# Nanobody substitutions at the surface of a bacterial metal-binding protein

The nanobody (VHH) covered a patch of its target, a bacterial metal-binding protein, comprising one face of a helix, a strand and neighboring loops. All structures and changes in binding were computed, and none was tested experimentally.

Target sequence: MHTCSHAVVGCMDFRIQKTVENLLEHLNIHQGTYDRVTCAGGAANVDQLKTHLGLSKKLHDSHTAVLSVHEDCGAGAKKEDLLKAAETARSLGFDPKLFYIKLDGTWEEVKAD

Starting nanobody: QVQLVESGGGLVQAGGSLRLSCAASGYTSSLQIMGWFRQAPGKEREGVAAMNIYNGYTLYADSVKGRFTISRDKGKNTVYLQMDSLKPEDTATYYCAAGLGGPSRWDFDHWGQGTQVTVSS

In silico complex, binder last:
Amino acid sequence: MHTCSHAVVGCMDFRIQKTVENLLEHLNIHQGTYDRVTCAGGAANVDQLKTHLGLSKKLHDSHTAVLSVHEDCGAGAKKEDLLKAAETARSLGFDPKLFYIKLDGTWEEVKAD
Amino acid sequence: QVQLVESGGGLVQAGGSLRLSCAASGYTSSLQIMGWFRQAPGKEREGVAAMNIYNGYTLYADSVKGRFTISRDKGKNTVYLQMDSLKPEDTATYYCAAGLGGPSRWDFDHWGQGTQVTVSS
Repeated sequence: MHTCSHAVVGCMDFRIQKTVENLLEHLNIHQGTYDRVTCAGGAANVDQLKTHLGLSKKLHDSHTAVLSVHEDCGAGAKKEDLLKAAETARSLGFDPKLFYIKLDGTWEEVKAD
Repeated sequence: QVQLVESGGGLVQAGGSLRLSCAASGYTSSLQIMGWFRQAPGKEREGVAAMNIYNGYTLYADSVKGRFTISRDKGKNTVYLQMDSLKPEDTATYYCAAGLGGPSRWDFDHWGQGTQVTVSS
């Protein structure tokens, strides 16, 4: 049996990967404790989100989802899409943590409730 | 743990140019943002320019846009501030700053000792 506590879902955009890594370190989420999913649009990509959170729960018993989208997203993702992403994550048994990633290296936590 | 060393300050006449550099050393693997602040006597420290050293995104204070340019050496944790069309009001101690990024813009974790820039009229 192999498990992890978190699933991290964000956009594939090369401009934000360092910021996401620094966010995870800020949250004390270390390598070896999370599944990592990147796709166009990140957490706003509902089909990819459902598929991979479902697998992360089924295969690894993860419970917390760190979900992000970023500014200037070529796939059209917006900060507001995180609210729907949170609903999706909850329906799959996850506690969602939502972040809007900016190109200057900062992030904004988005509250779903 | 992170050391920032500024250089390139000095005395220059109004309308002139100066190039500052800042080298980061020590535990630098997590650094994402480097930038420049300045402080004139009796005034609050203000942000001048900053760069996300991973993606190249730049920020400038309105007072220096079009006159100052931040840049970096590719593959190094060194940034430069090219200051053109200098004015006496640009006179200040200039500080290099660096950080990881975070919830707030212009929130930097490490600071250099400063280098003096004096612009004579």

Residues were numbered sequentially along each chain, without an antibody numbering scheme. Each step was compared with the parent, the best design up to that point. Substitutions refer to the nanobody, and target residues are identified as such.

## CDR1 and CDR2 at the helix and loops

Step 1, Gln32Trp + Asn52Met + Ser104Gln, greatly reduced predicted binding. In the parent, Gln32 lay against target Lys18 and Thr19, hydrogen bonding to the latter, while Asn52 bonded to the target Leu103 backbone. The variant could not be placed reliably, perhaps because tryptophan crowded the helix or methionine could not replace the asparagine's bond.

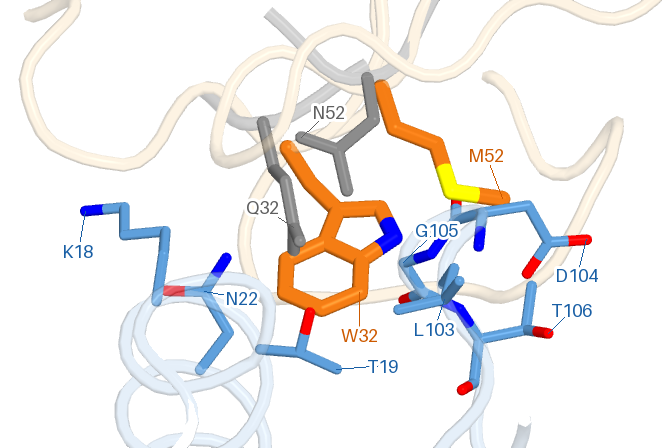
Gln32Trp and Asn52Met are overlaid on the parent's pose near target Lys18, Thr19 and Leu103, with old side chains gray, new ones orange and target residues blue. These views use one predicted model apiece and draw its polar contacts as dashes; the text counts only contacts that most of the models share.

In step 2, Gln32Ser + Tyr57Trp + Ser104Gln was predicted to bind far worse. No dependable complex emerged. Serine may have been too short to cover the helix, and tryptophan may have fitted poorly where Tyr57 had rested on target Leu103 and Asp104.

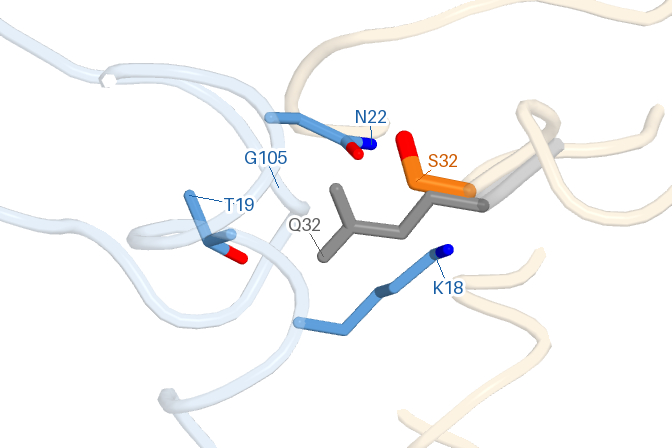
Gln32Ser is overlaid on the parent's pose beside target Lys18 and Thr19.

## CDR3 along the strand

Ser29Ala + Gly101Ala + Gly102Ser, in step 3, was expected to reduce affinity sharply, and its pose was uncertain. Ser29 had bonded to target Lys18 through its backbone, which alanine retains. The glycines were likelier causes: Gly102 had paired backbone to backbone with target Gly105 and Trp107, an arrangement that may depend on glycine's small size and flexibility.

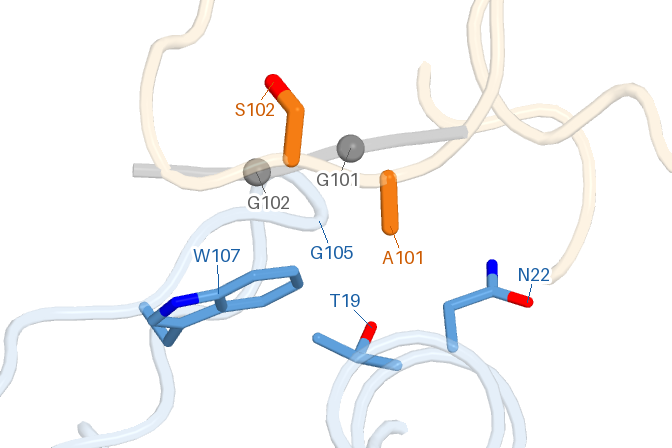
Gly101Ala and Gly102Ser are shown with target Gly105 and Trp107.

Step 4 introduced Leu31Phe + Gly101Phe + Gly102Ile, and predicted binding fell steeply. Leu31 and Gly101 had only grazed the target. Without a reliable model the cause remained open, but bulky side chains could have obstructed the approach of CDR3 to the strand.

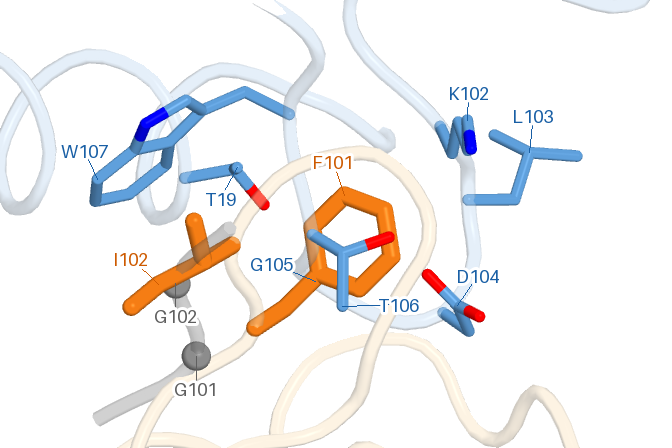
Gly101Phe and Gly102Ile are overlaid on the parent's pose along target Gly105, Thr106 and Trp107.

## CDR2 beside the target's Asp104 loop

Asn52Asp + Tyr54Trp + Ser104Ile (step 5) was predicted to diminish binding severely, leaving no well-defined complex. Aspartate lacks the amide hydrogen-bond donor of Asn52 and would put a negative charge beside target Asp104. Tryptophan also enlarged the ring that had leaned on target Lys18.

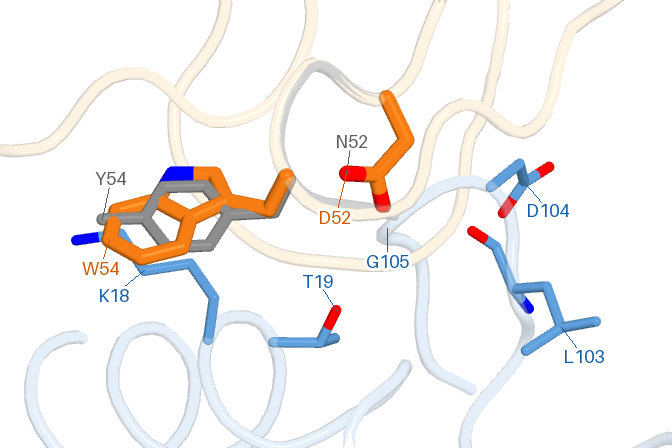
Asn52Asp and Tyr54Trp are overlaid on the parent's pose near target Lys18, Leu103 and Asp104.

In step 6, Asn52Asp + Tyr54Trp + Gly102Arg was likewise predicted to bind much worse and could not be positioned with confidence. The repeated CDR2 pair was a plausible shared cause, although arginine might also have disrupted the strand pairing.

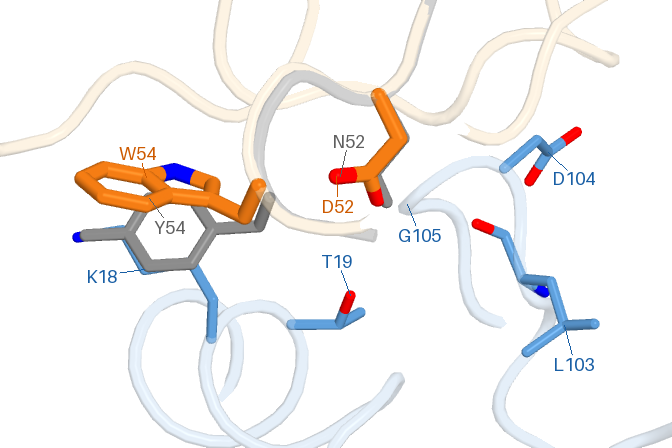
Tyr54Trp and Asn52Asp are overlaid on the parent's pose beside target Lys18 and Asp104.

## The junction of helix and strand

Step 7, Gln32Leu + Pro103Thr + Arg105Val, greatly improved predicted binding and became the parent. Leu32 gave up the hydrogen bond to target Thr19 but contacted target Lys18, Thr19 and Gly105, and the nanobody's Ile33 now reached that glycine too. Thr103 only brushed target Trp107, on which proline had rested, and Val105 replaced a salt bridge to target Asp104 with simple packing. Nonpolar coverage between helix and strand may have outweighed these losses, though no substitution was tested alone.

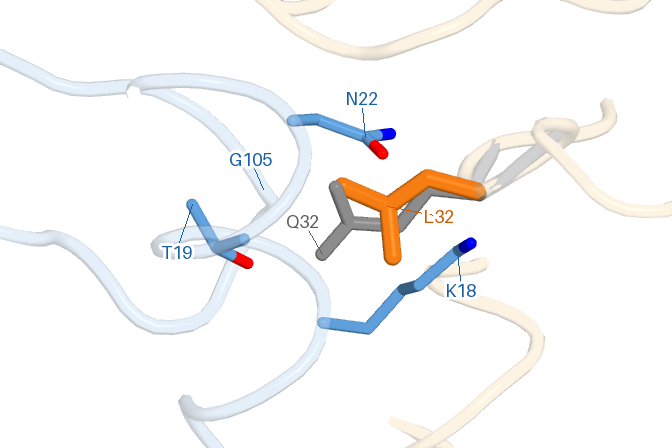
Gln32Leu is shown among target Lys18, Thr19, Asn22 and Gly105.

With Ile33Leu + Asn52Asp + Tyr54Leu in step 8, predicted binding was heavily reduced. No credible pose was found. Aspartate again threatened repulsion from target Asp104, while the leucines altered side chains that had met target Gly105 and Lys18.

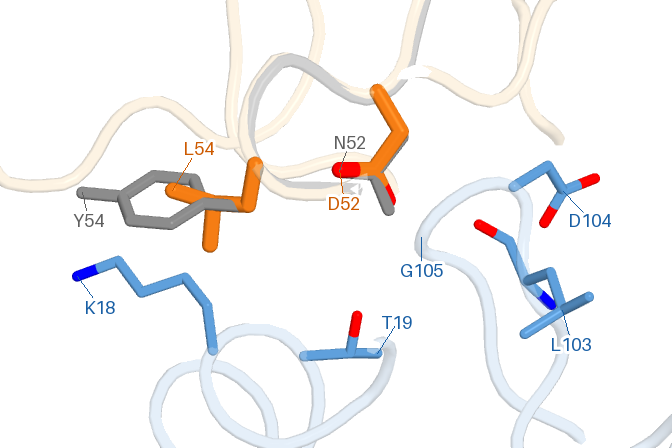
Asn52Asp and Tyr54Leu are overlaid on the parent's pose near target Lys18 and Asp104.

Leu32Phe + Ile33Ala + Asn55Ala, tried in step 9, was expected to reduce affinity greatly, and its placement was unreliable. Alanine could not reproduce the side-chain bonding of Asn55 to the backbone of target Arg15 and Leu103. The other substitutions probably disturbed the fit over target Gly105.

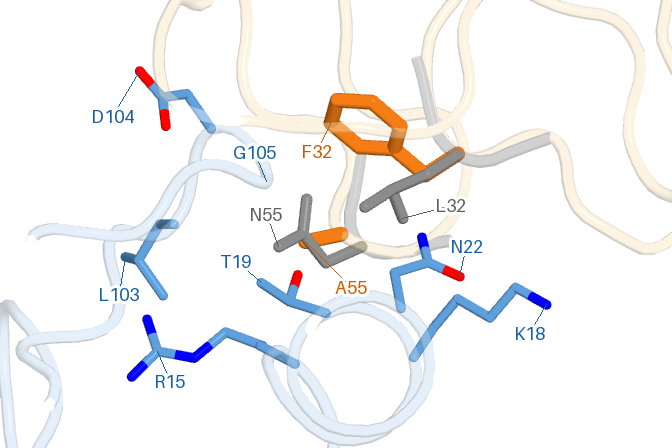
Leu32Phe and Asn55Ala are shown with target Arg15, Lys18, Thr19 and Leu103.

Step 10, Ile33Leu + Leu100Tyr + Gly101Ser, was predicted to bind far worse. Ser101 gained hydrogen bonds to target Asn22 and the target Gly105 backbone, and lay against target Trp107. However, Tyr100 lost the backbone bond to target Asn22, and Leu33 scarcely reached target Gly105. The added bonds apparently did not compensate, suggesting that the existing geometry mattered more.

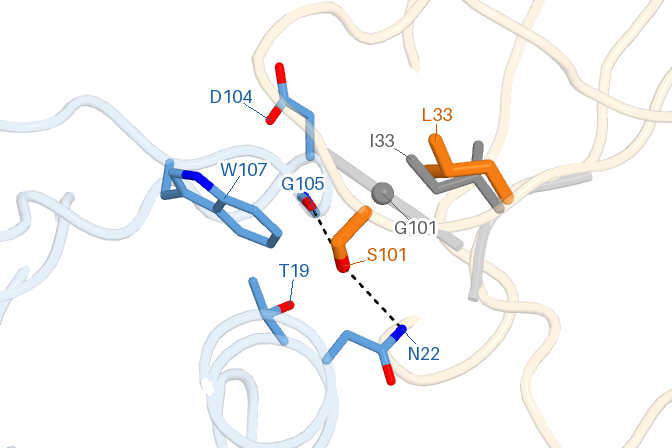
Gly101Ser and Ile33Leu are shown with target Asn22, Gly105 and Trp107.

## The rim of the interface

In step 11, Tyr57Ile + Ser104Thr + Val105Ile reduced predicted binding. Ile57 still met target Leu103 and Asp104, Ile105 still met target Asp104, and position 104 remained marginal. The contacts did not explain the decline, although isoleucine may have covered the loop less well than a flat aromatic ring.

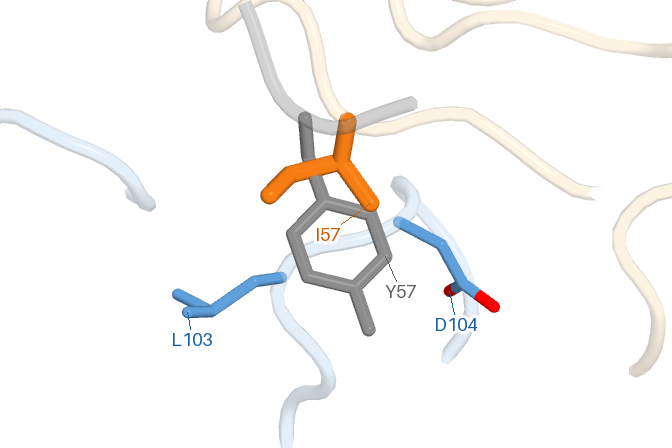
Tyr57Ile is shown against target Leu103 and Asp104.

Thr58Pro + Leu100Arg + Ser104Asn, in step 12, was predicted to boost binding and was carried forward as the parent. Arg100 kept the backbone bond to target Asn22, Asn104 hardly reached target Thr106, and position 58 still had no persistent target contact. The gain thus had no evident source in the contacts; stiffening of CDR2 by proline was one possibility.

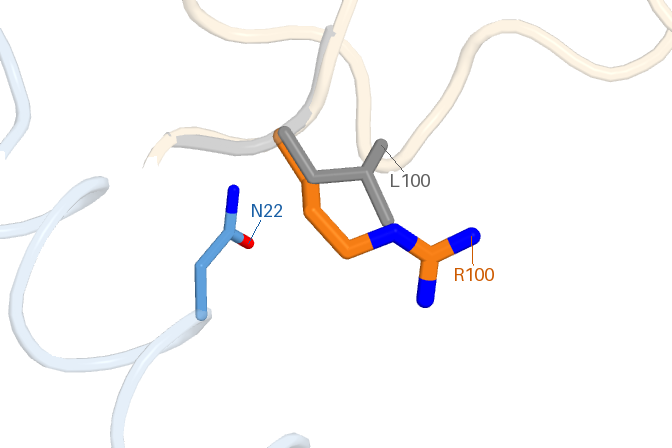
Leu100Arg is shown beside target Asn22.

## Contacts across the helix, loops and strand

Step 13, Ile33His + Tyr54Glu + Gly101Tyr, was predicted to diminish binding greatly and yielded no trustworthy complex. Glutamate might have attracted target Lys18, but it removed the ring that had lain against that residue. Histidine and tyrosine may also have crowded the strand near target Gly105.

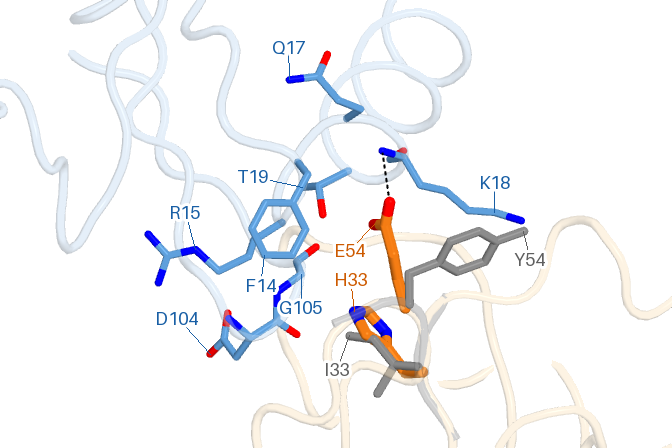
Tyr54Glu and Ile33His are shown with target Arg15, Lys18 and Gly105.

Predicted binding was also much reduced by Asn52Gln + Tyr54His + Asn55Tyr in step 14. His54 still contacted target Lys18, but the longer Gln52 bonded to the backbone of target Arg15 instead of Leu103. Tyr55 rested on target Arg15 without either of the asparagine's backbone bonds. CDR2 thereby lost its hydrogen bonds to target Leu103, a likely anchor.

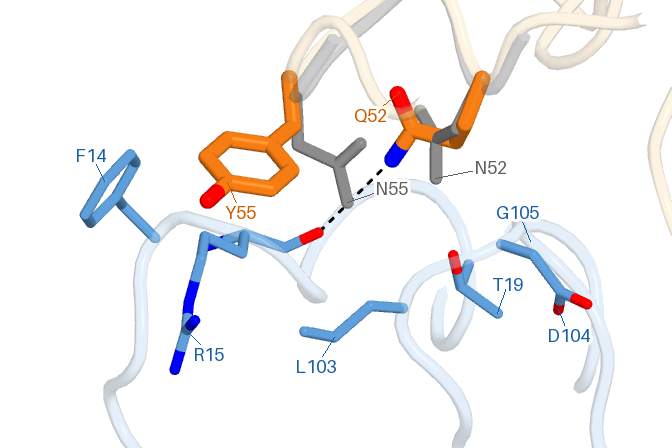
Asn52Gln and Asn55Tyr are shown near target Arg15, Leu103 and Asp104.

In step 15, Ile33Tyr + Asn52Tyr + Thr103Gln was expected to lower affinity substantially. Tyr33 bonded to the target Asp104 backbone, Tyr52 to target Thr19 and Tyr54 to the target Phe14 backbone, while Gln103 stayed peripheral. Yet the bond from position 52 to target Leu103 disappeared, as did the backbone bonds of Ser29 and Ser30 to target Lys18 and Asn22, and Leu32 left target Lys18. The larger rings seemed to have displaced CDR1 from the helix.

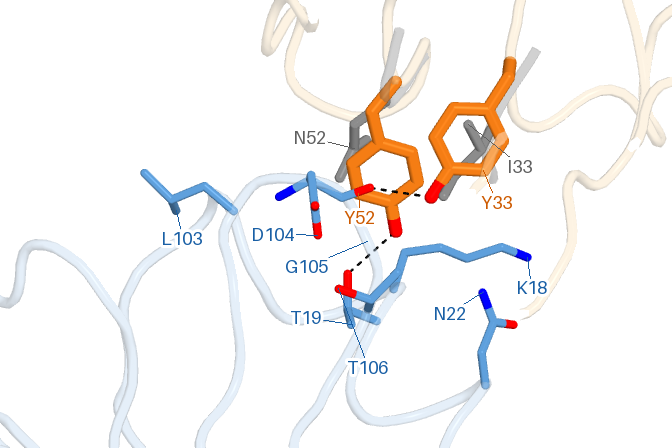
Asn52Tyr and Ile33Tyr are shown with target Thr19, Asp104 and Gly105.

Leu32Gln + Arg100Ser + Asn104Ser (step 16) was predicted to bind far worse. The restored Gln32 hydrogen bonded to both the side chain and backbone of target Thr19 but no longer covered target Gly105, and Val105 lost contact with target Asp104. Positions 100 and 104 kept their contacts. This supported, without isolating, an advantage of nonpolar packing at position 32.

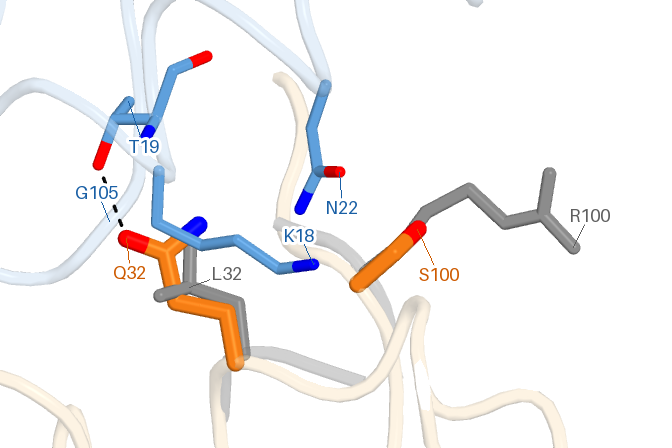
Leu32Gln and Arg100Ser are shown near target Thr19, Asn22 and Gly105.

## What the target surface favored

The best design came from step 12 and carried Gln32Leu + Thr58Pro + Leu100Arg + Pro103Thr + Ser104Asn + Arg105Val. It had a confidently modeled interface and was predicted to bind far better than the starting nanobody.

Final nanobody: QVQLVESGGGLVQAGGSLRLSCAASGYTSSLLIMGWFRQAPGKEREGVAAMNIYNGYPLYADSVKGRFTISRDKGKNTVYLQMDSLKPEDTATYYCAAGRGGTNVWDFDHWGQGTQVTVSS

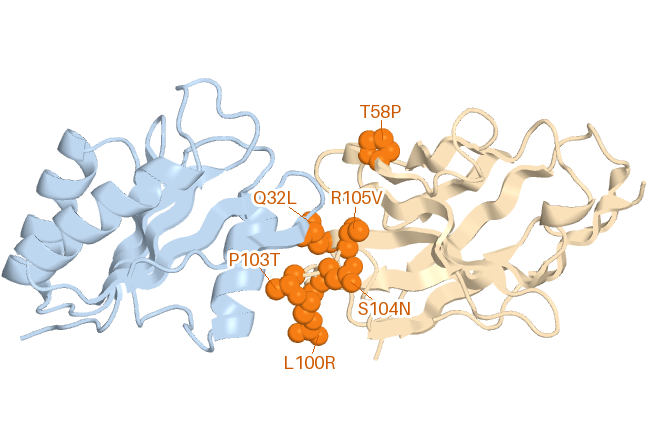
The final complex is shown with the target pale blue, the nanobody pale orange and side chains differing from the start as orange spheres.

Because substitutions were made in groups, preferences at single positions remained inferences. The predictions favored medium-sized aliphatic residues, Leu32 and Ile33, where the target's helix met its Gly105. In CDR2 they favored short neutral amides, Asn52 and Asn55, bonded to the target's loop backbone, with Tyr54 against target Lys18 and Tyr57 and Leu59 over the target's Asp104 loop. Backbone bonds completed the interface, from Ser29, Ser30 and Arg100 to the helix and from Gly102 to the strand. Valine sufficed at position 105, without a salt bridge.

The predictions disfavored aromatic residues at positions 32 and 33, an acidic or longer side chain at position 52, and replacement of Gly101 or Gly102. New hydrogen bonds were a poor trade when they came at the expense of close packing or existing backbone contacts.